# Side-chain substitutions in an antibody Fv against the toxin HicA

## The covered surface

The antibody Fv covered a surface of the Actinomycetes toxin HicA made up mainly of β-strands and adjoining loops. Arginines and lysines were prominent there, alongside a glutamate, a tyrosine and stretches of exposed backbone.

Target sequence: MGNEYQKSLKVLFKKLESEQGARIETRRKGWMIYPPDTSRSAVMIHKTPSDRRAWANMLSELRRSGFTV

Starting design: VH: EVQLLESGGGLVQPGGSLRLSCAASGFTFSSFDMSWVRQAPGKGLEWVSSISEDGGDTYYADSVKGRFTISRDNSKNTLYLQMNSLRAEDTAVYYCARTDFGARSRTKYEVVWGQGTTVTVSS VL: QAVLTQPASLSASPGASASLTCTLRSGIKVSLFSIYWYQQKPGSPPQYLLRYFSDTVKQQGSGVPSRFSGSKDASANAGILLISGLQSEDEADYYCMIEYADSLVFGGGTKLTVL

Co-folded model of the target and the binder:
């Protein structure tokens, strides 16, 4: 679970940064994802998922900020 | 006006204990992560401990793990630091800081510092 | 091997500019971190100055004059605090900080003297 979560994040972050212009800020409890369109909200990604829906909720937030995921 | 006021410092012998308090006002205390940062005489700033807004997560510098306990009482708008097994190297001014590093907040608020309380650990 | 390195002292003339550096150790890249800056005058607690991640993601502290600004030098792996139009009251200790691992990490501080 934790190992698969970390692998999935690595793939996702590469896609967001390399393909979609995201900037990724390191924070103590995770990462902040900044979309290239500054009018859109940043998305906070946690190092540890809070529940089973954490991945789906994260993807929904990324879509609301204009990312294709 | 956001204010943080530390208290509980004093002179203590090695091996002793002290409890620091930080009274917060001017903001919604329960919405913010809080931290303790110390500064030994003539030295730089050193992070000591942090606690999440609801008290559910606590973090400690390696130098204080097992000896110090951070806590908060949101009904009293007060942050605490229980310091046990004090050592000479714990001598410092201890600052309370409101920090906006919380995982649940997307809003970045400015960092606010208290006035400091002095702890001296000496035989 | 400190995580953050700051020069111990820096001198500059009134009216000039001072550029204070905060260098991250090899293996951690400045592009991934917000750099927080604090000013401390003798006998007083630190005061928050600003945070800089990028030109579009930054924050000035309340009441901090615009002559204080943040930037980064990626080739030096460093955060930069620029103080332009130096005034005598800018003489102080300056600390940088980052969120790293489960902790907050401070630099050793730079004493700025305004001659």
């Amino acid at each position: 679970m934790g190992n698969e979560y970390q692998k999935s994040l690595k793939v996702l972050f590469k896609k967001l940064e390399s393909e979609q212009g995201a900037r990724i800020e390191t924070r103590r409890k995770g990462w902040m994802i900044y979309p290239p369109d500054t009018s859109r909200s940043a998305v906070m990604i946690h190092k540890t998922p809070s529940d089973r829906r954490a991945w789906a909720n994260m993807l929904s937030e990324l879509r609301r900020s204009g990312f294709t995921v | 006006e956001v204010q943080l006021l530390e208290s509980g410092g004093g002179l203590v012998q090695p091996g002793g204990s002290l409890r620091l308090s930080c009274a917060a006002s001017g903001f919604t205390f329960s919405s913010f992560d809080m931290s303790w940062v110390r500064q030994a005489p003539g030295k730089g700033l050193e992070w000591v401990s942090s606690i999440s807004e609801d008290g559910g997560d606590t973090y400690y510098a390696d130098s204080v793990k097992g000896r110090f306990t951070i806590s908060r009482d949101n009904s009293k708008n007060t942050l605490y630091l229980q310091m046990n097994s004090l050592r000479a190297e714990d001598t410092a001014v201890y600052y309370c800081a409101r920090t906006d590093f919380g995982a649940r907040s997307r809003t970045k608020y400015e960092v606010v510092w208290g006035q400091g309380t002095t702890v001296t650990v000496s035989s | 091997q400190a995580v953050l390195t700051q020069p111990a002292s820096l001198s500059a003339s009134p009216g000039a500019s001072a550029s204070l550096t905060c260098t991250l150790r090899s293996g951690i890249k400045v592009s991934l971190f917000s750099i927080y800056w604090y000013q401390q005058k003798p006998g007083s607690p630190p005061q928050y100055l600003l945070r800089y991640f990028s030109d579009t993601v930054k924050q000035q502290g309340s009441g901090v004059p615009s002559r204080f600004s943040g930037s980064k030098d990626a080739s030096a792996n460093a955060g930069i605090l620029l103080i332009s139009g130096l005034q005598s009251e800018d003489e102080a200790d300056y600390y940088c900080m980052i969120e790293y691992a489960d902790s907050l990490v401070f630099g050793g501080g730079t004493k700025l003297t305004v001659l």

Antibody residues carry the prefix HC (heavy chain) or LC (light chain), and unprefixed residues belong to HicA. Numbering is sequential along each chain and follows no antibody scheme. All structures and outcomes came from computational prediction, and none was measured in an experiment. Each variant was compared with its parent, the best design at that point.

In the starting model, the light chain lay along R23 to R28 and also reached Y34 and T38. The heavy chain met the basic run of R27, R28 and K29.

## The CDR3 loops and CDR-L1

HC A103Q, in CDR-H3, was predicted to weaken binding. The alanine had only grazed M44, and with glutamine the Fv could not be placed reliably on the target. A longer, polar side chain may have been hard to accommodate beside the methionine.

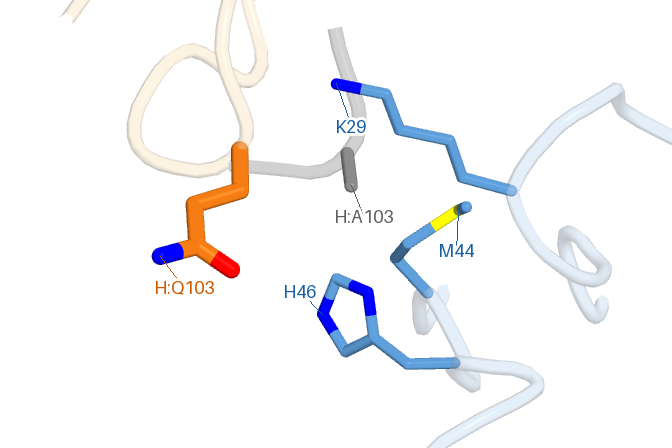
HC A103Q is overlaid on the parent's pose, with the old side chain in gray, the new one in orange and target K29, M44 and H46 in blue. Each close-up shows one of several predicted models, with close polar atoms joined by dashes; some don't hold up in repeat predictions, and the text doesn't count them.

LC E99S, in CDR-L3, weakened predicted binding sharply. The glutamate had rested against R27 and R28 and formed a hydrogen bond to the R28 backbone, whereas the variant gave no dependable complex. Serine was probably too short to reach that backbone, and it also gave up a negative charge beside two arginines.

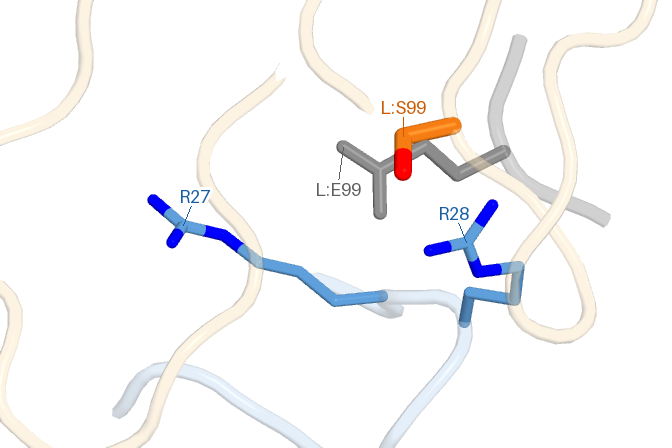
LC E99S is shown on the parent's pose with target R27 and R28.

A large loss of predicted binding also followed LC F33N in CDR-L1. The phenylalanine ring had lain against T26, and the binding mode became uncertain without it. Asparagine, being smaller and polar, presumably could not replace the broad nonpolar face that covered the threonine.

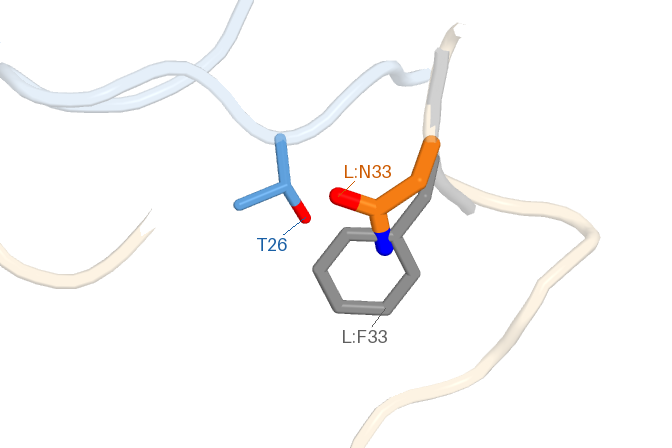
LC F33N appears beside target T26.

LC D102N, in CDR-L3, was predicted to weaken binding greatly. The aspartate had made only glancing contact with R28 and K47, yet the asparagine variant had no well-defined position on HicA. Because the two side chains are nearly the same shape, the result pointed to a role for negative charge near these basic residues.

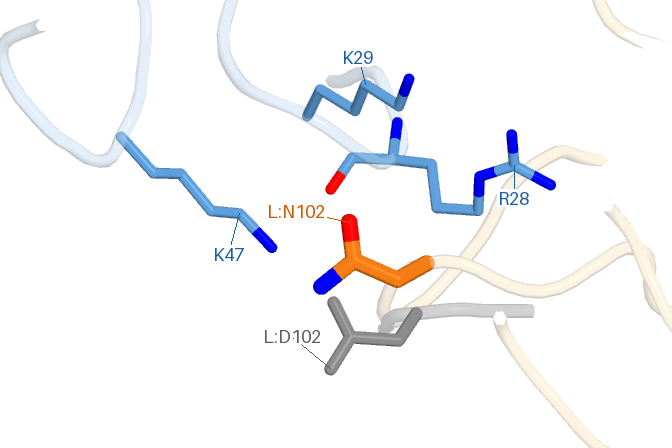
LC D102N is superimposed on the parent's pose near target R28, K29 and K47.

## The strand face and its margins

Together, HC A103G and the CDR-L2 substitution LC F53Y made predicted binding much weaker. In the parent, LC F53 had sat against R23, E25 and Y34, while HC A103 brushed M44. No reliable arrangement emerged for the variant. The added hydroxyl may have crowded the strand face, or glycine may have loosened CDR-H3, but the two effects could not be separated.

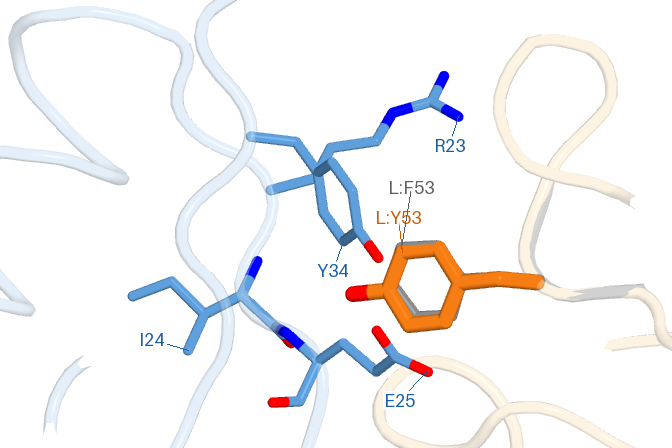
LC F53Y is laid onto the parent's pose with target R23, I24, E25 and Y34.

HC A103V combined with LC A101S, in CDR-L3, left predicted binding essentially unchanged. The valine made no consistent contact in place of the light touch on M44. The serine still skimmed R28 but, unlike the alanine, missed K47. Elsewhere, LC S54 came to rest on R23 and LC E99 lost its packing against R28. These small shifts may have offset one another, and the parent was retained.

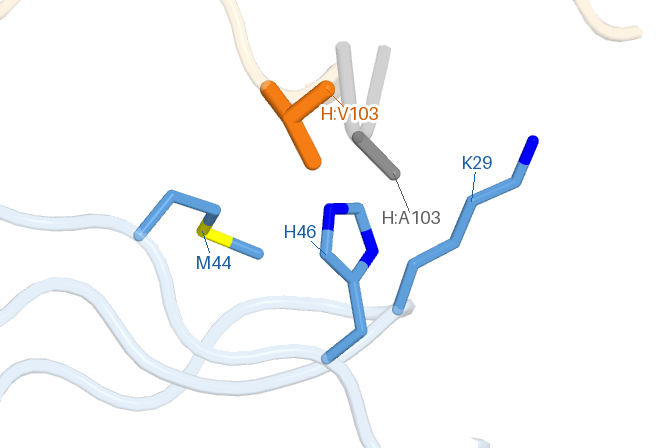
HC A103V is drawn with target K29, M44 and H46.

The pairing of HC K108Q in CDR-H3 with LC R51M in the framework was predicted to weaken binding severely. Both original residues had held a positive charge close to R27, and the lysine had also leaned against it. Removing like charges might have been expected to help, but the variant could not be positioned with confidence. At least one of the two side chains apparently contributed more than its repulsion cost.

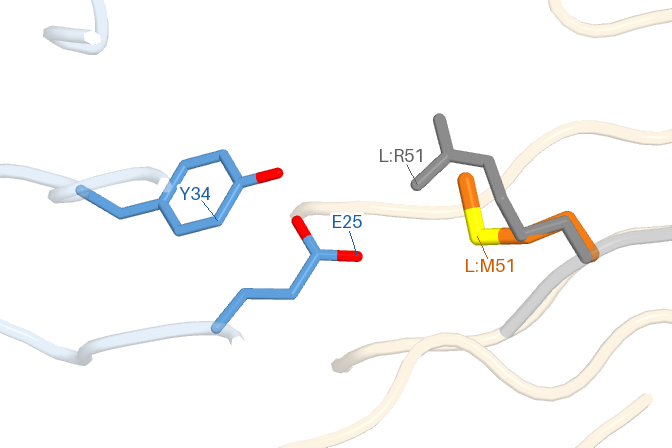
LC R51M is placed on the parent's pose beside target E25 and Y34.

LC A101V probably weakened predicted binding. Valine kept the alanine's marginal contacts with R28 and K47 and added none, while LC E99 no longer lay against R28. The branched side chain may have nudged CDR-L3, although the same packing had been lost without net cost in the variant containing LC A101S.

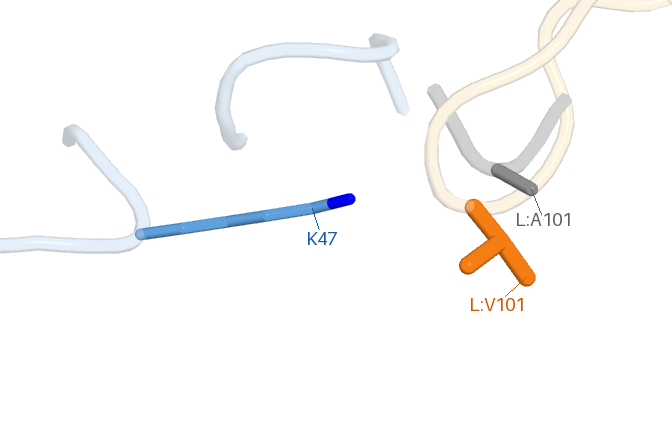
LC A101V is seen next to target K47.

Predicted binding fell steeply when LC S34N, in CDR-L1, was combined with LC F53I. Both positions had engaged E25, the serine through a hydrogen bond and the phenylalanine through packing that extended to R23 and Y34. The variant yielded no trustworthy complex. Asparagine may have been too long for that hydrogen bond, or isoleucine a poor substitute for a flat ring.

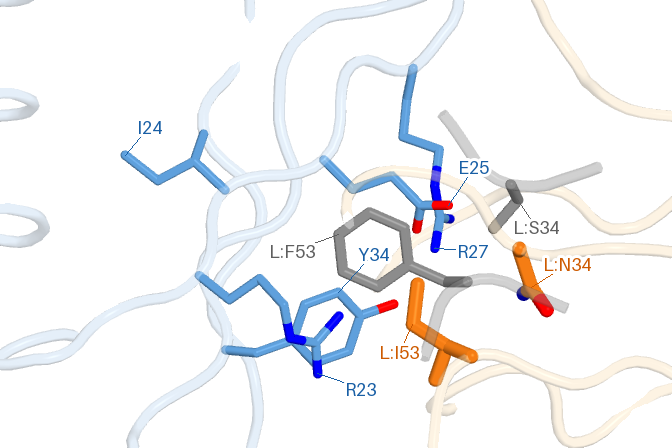
LC F53I and LC S34N are shown among target R23, I24, E25, R27 and Y34.

On its own, HC A103I was predicted to weaken binding. The alanine's faint contact with M44 gave way to an uncertain placement of the whole Fv. Since nonpolar isoleucine fared like polar glutamine, limited room seemed a likelier cause than polarity. That reading also fitted the tolerance of the smaller valine, although valine had been tested only in a pair.

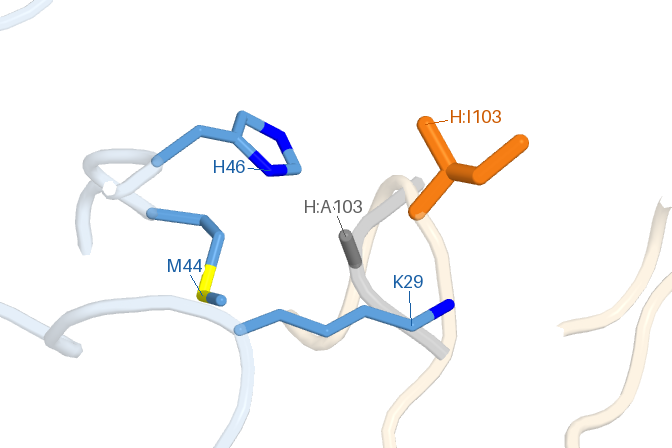
HC A103I appears with target K29, M44 and H46.

HC Y59Q, in CDR-H2, made no appreciable difference to predicted binding. The tyrosine had lain at the fringe of R28 and K29, and the glutamine had no lasting contact with HicA. The ring seemed to contribute little in this background, and the starting design remained the parent.

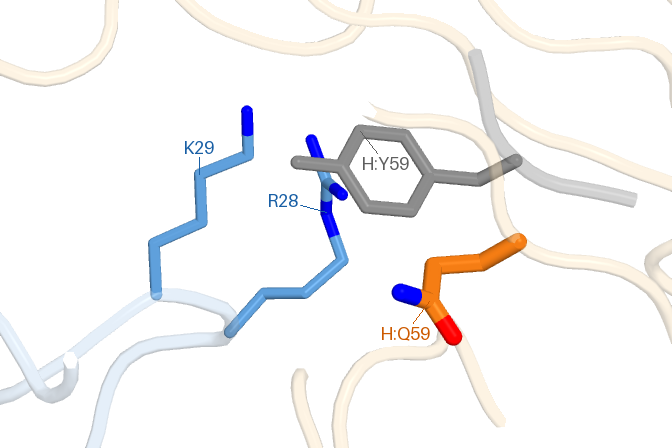
HC Y59Q is pictured near target R28 and K29.

## The strand backbone and CDR-L2

LC L32N, in CDR-L1, was predicted to strengthen binding. The leucine had engaged T26 through main-chain hydrogen bonds. Asparagine preserved these and added a hydrogen bond from its side chain to the backbone of I24. Its amide probably satisfied an exposed polar group on the strand, which leucine could not do. This variant became the parent.

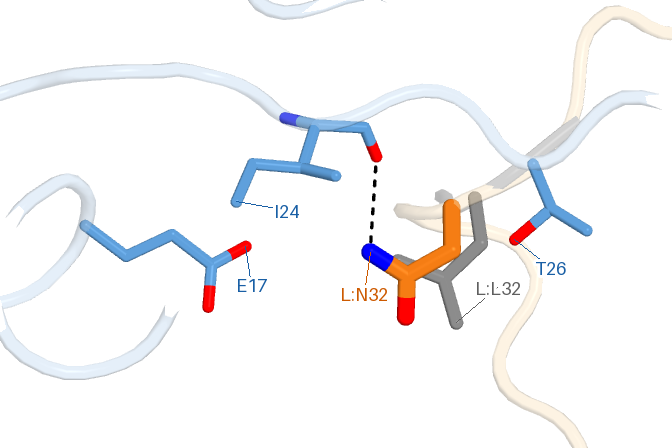
LC L32N is displayed with target E17, I24 and T26.

In that background, LC F53K greatly weakened predicted binding. The parent's phenylalanine spanned R23, I24, E25 and Y34, but no convincing complex was obtained with lysine. Although lysine could in principle have paired with E25, it lacked the ring's flat surface and would have brought a positive charge close to R23.

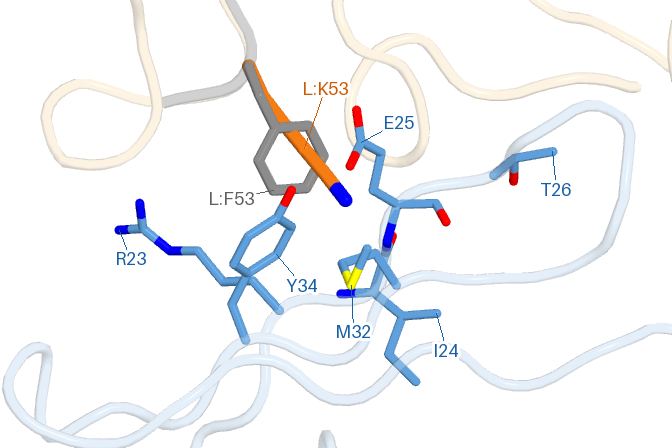
LC F53K is overlaid on the parent's pose with target R23, I24, E25, T26, M32 and Y34.

LC R51T together with LC F53L was predicted to weaken binding. In this parent, LC R51 formed a salt bridge with E25 while lying near R27, and threonine made no stable contact in its place. Leucine kept the packing against E25 and Y34 but did not reach R23 or I24.

The changes spread across the interface. Salt bridges from HC D33 and HC E53 to K29, and from LC D102 to K47, disappeared. In exchange, HC D57 paired with K29, HC S50 hydrogen-bonded to R28 and HC R106 settled against Y34. These gains apparently fell short of the losses, which could not be assigned to either substitution alone.

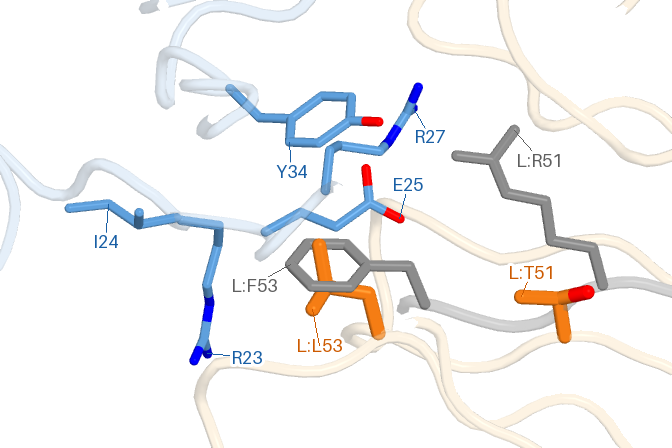
LC F53L and LC R51T are drawn with target R23, I24, E25, R27 and Y34.

With LC F53D, predicted binding was far weaker. The ring's contacts with R23, I24, E25 and Y34 were replaced by a poorly defined binding mode. Aspartate offered little packing surface and would have set a negative charge beside E25. Alongside the lysine result, this suggested that the patch preferred a broad nonpolar side chain to a charge of either sign.

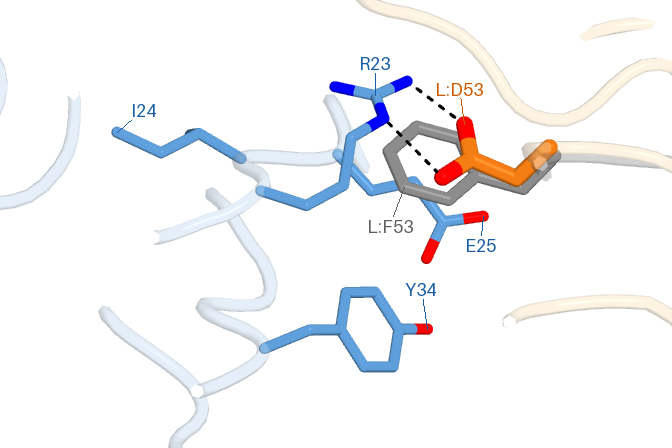
LC F53D is shown against target R23, I24, E25 and Y34.

## The basic loop and the helix

HC D33W, in CDR-H1, was predicted to weaken binding markedly. The aspartate had formed salt bridges with both R28 and K29, and the tryptophan variant found no reliable fit. The substitution removed a charge partner for two loop residues at once, and the bulky indole may also have obstructed them.

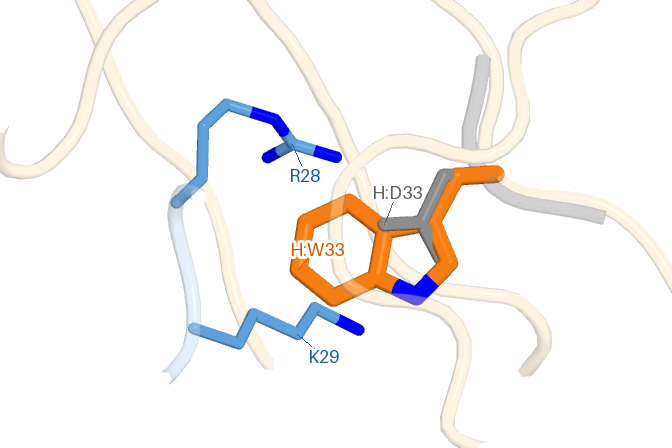
HC D33W is superimposed on the parent's pose beside target R28 and K29.

LC L104D, in CDR-L3, strengthened predicted binding. Where leucine had simply rested against R28, aspartate formed a salt bridge with it. In the same model, R28 lost its salt bridge to HC D33 and its packing with LC E99, so the arginine had partly changed partners. A carboxylate nevertheless appeared to suit this basic loop better than a hydrocarbon, and the substitution was carried forward with LC L32N.

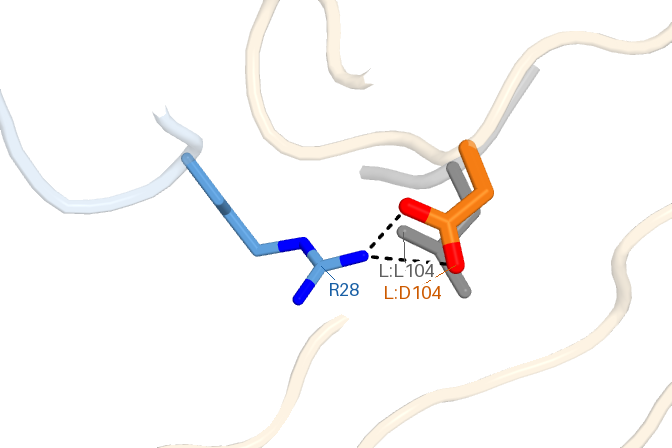
LC L104D appears next to target R28.

HC D100T, in CDR-H3, combined with LC N32Y was predicted to strengthen binding. The tyrosine kept the main-chain hydrogen bonds with T26 and gave up the asparagine's bond to the I24 backbone. Instead it lay against I24 and the helix residue E17, and it hydrogen-bonded to E17. LC R51 also gained a hydrogen bond to Y34.

Neither aspartate nor threonine at HC position 100 touched the target consistently. The longer reach of tyrosine was therefore the more visible explanation, but an indirect effect of the threonine on CDR-H3 could not be excluded. Both substitutions were kept.

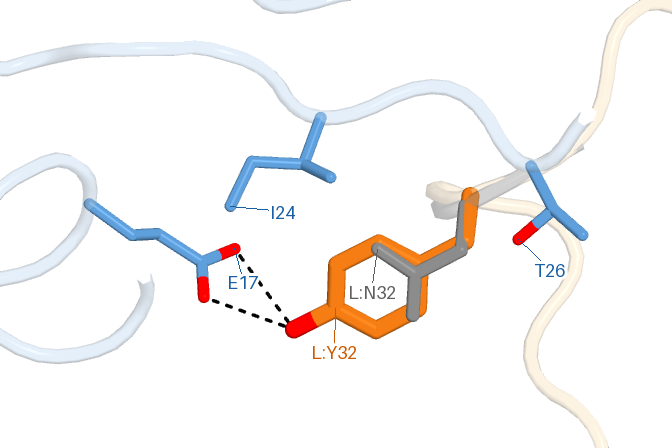
LC N32Y is pictured with target E17, I24 and T26.

## The interface as a whole

The best design carried HC D100T, LC L32Y (by way of asparagine) and LC L104D, and it was predicted to bind far more strongly than the starting design. In its confidently modelled interface, R28 formed salt bridges with both HC D33 and LC D104.

Best design: VH: EVQLLESGGGLVQPGGSLRLSCAASGFTFSSFDMSWVRQAPGKGLEWVSSISEDGGDTYYADSVKGRFTISRDNSKNTLYLQMNSLRAEDTAVYYCARTTFGARSRTKYEVVWGQGTTVTVSS VL: QAVLTQPASLSASPGASASLTCTLRSGIKVSYFSIYWYQQKPGSPPQYLLRYFSDTVKQQGSGVPSRFSGSKDASANAGILLISGLQSEDEADYYCMIEYADSDVFGGGTKLTVL

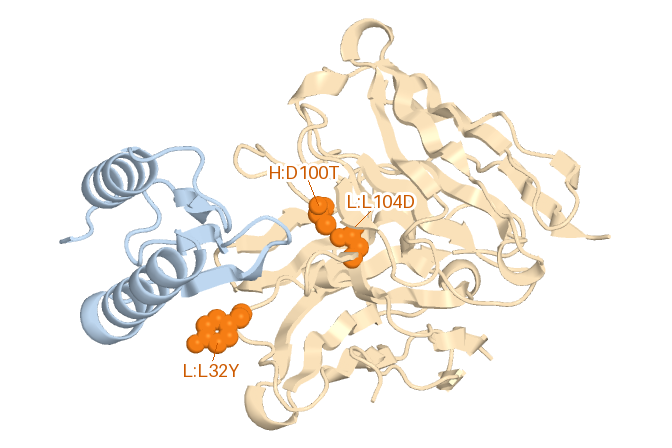
The whole complex is shown with HicA in pale blue, the Fv in pale orange and the side chains that differ from the starting design as orange spheres.

Around the basic residues of HicA, the predictions favored acidic side chains: HC D33 at R28 and K29, LC D104 at R28, LC D102 near K47, and LC E99 reaching past R27 to the R28 backbone. HC E53 added a salt bridge to K29, although it was never varied.

Along the strands, they favored aromatic rings supported by hydrogen bonds. Phenylalanine was preferred at LC 33 against T26 and at LC 53 across R23, I24, E25 and Y34, with LC S34 and LC R51 engaging E25. LC 32 did best with a side chain able to hydrogen-bond, and in the best design this was a tyrosine that extended to E17.

The changes to avoid, according to the predictions, were neutralizing the acids that faced the basic loops, exchanging either phenylalanine for a polar or charged residue, and placing a side chain as large as glutamine or isoleucine at HC 103. Removing HC K108 and LC R51 together was also disfavored, so a nearby like charge was not by itself a sufficient reason to replace a residue.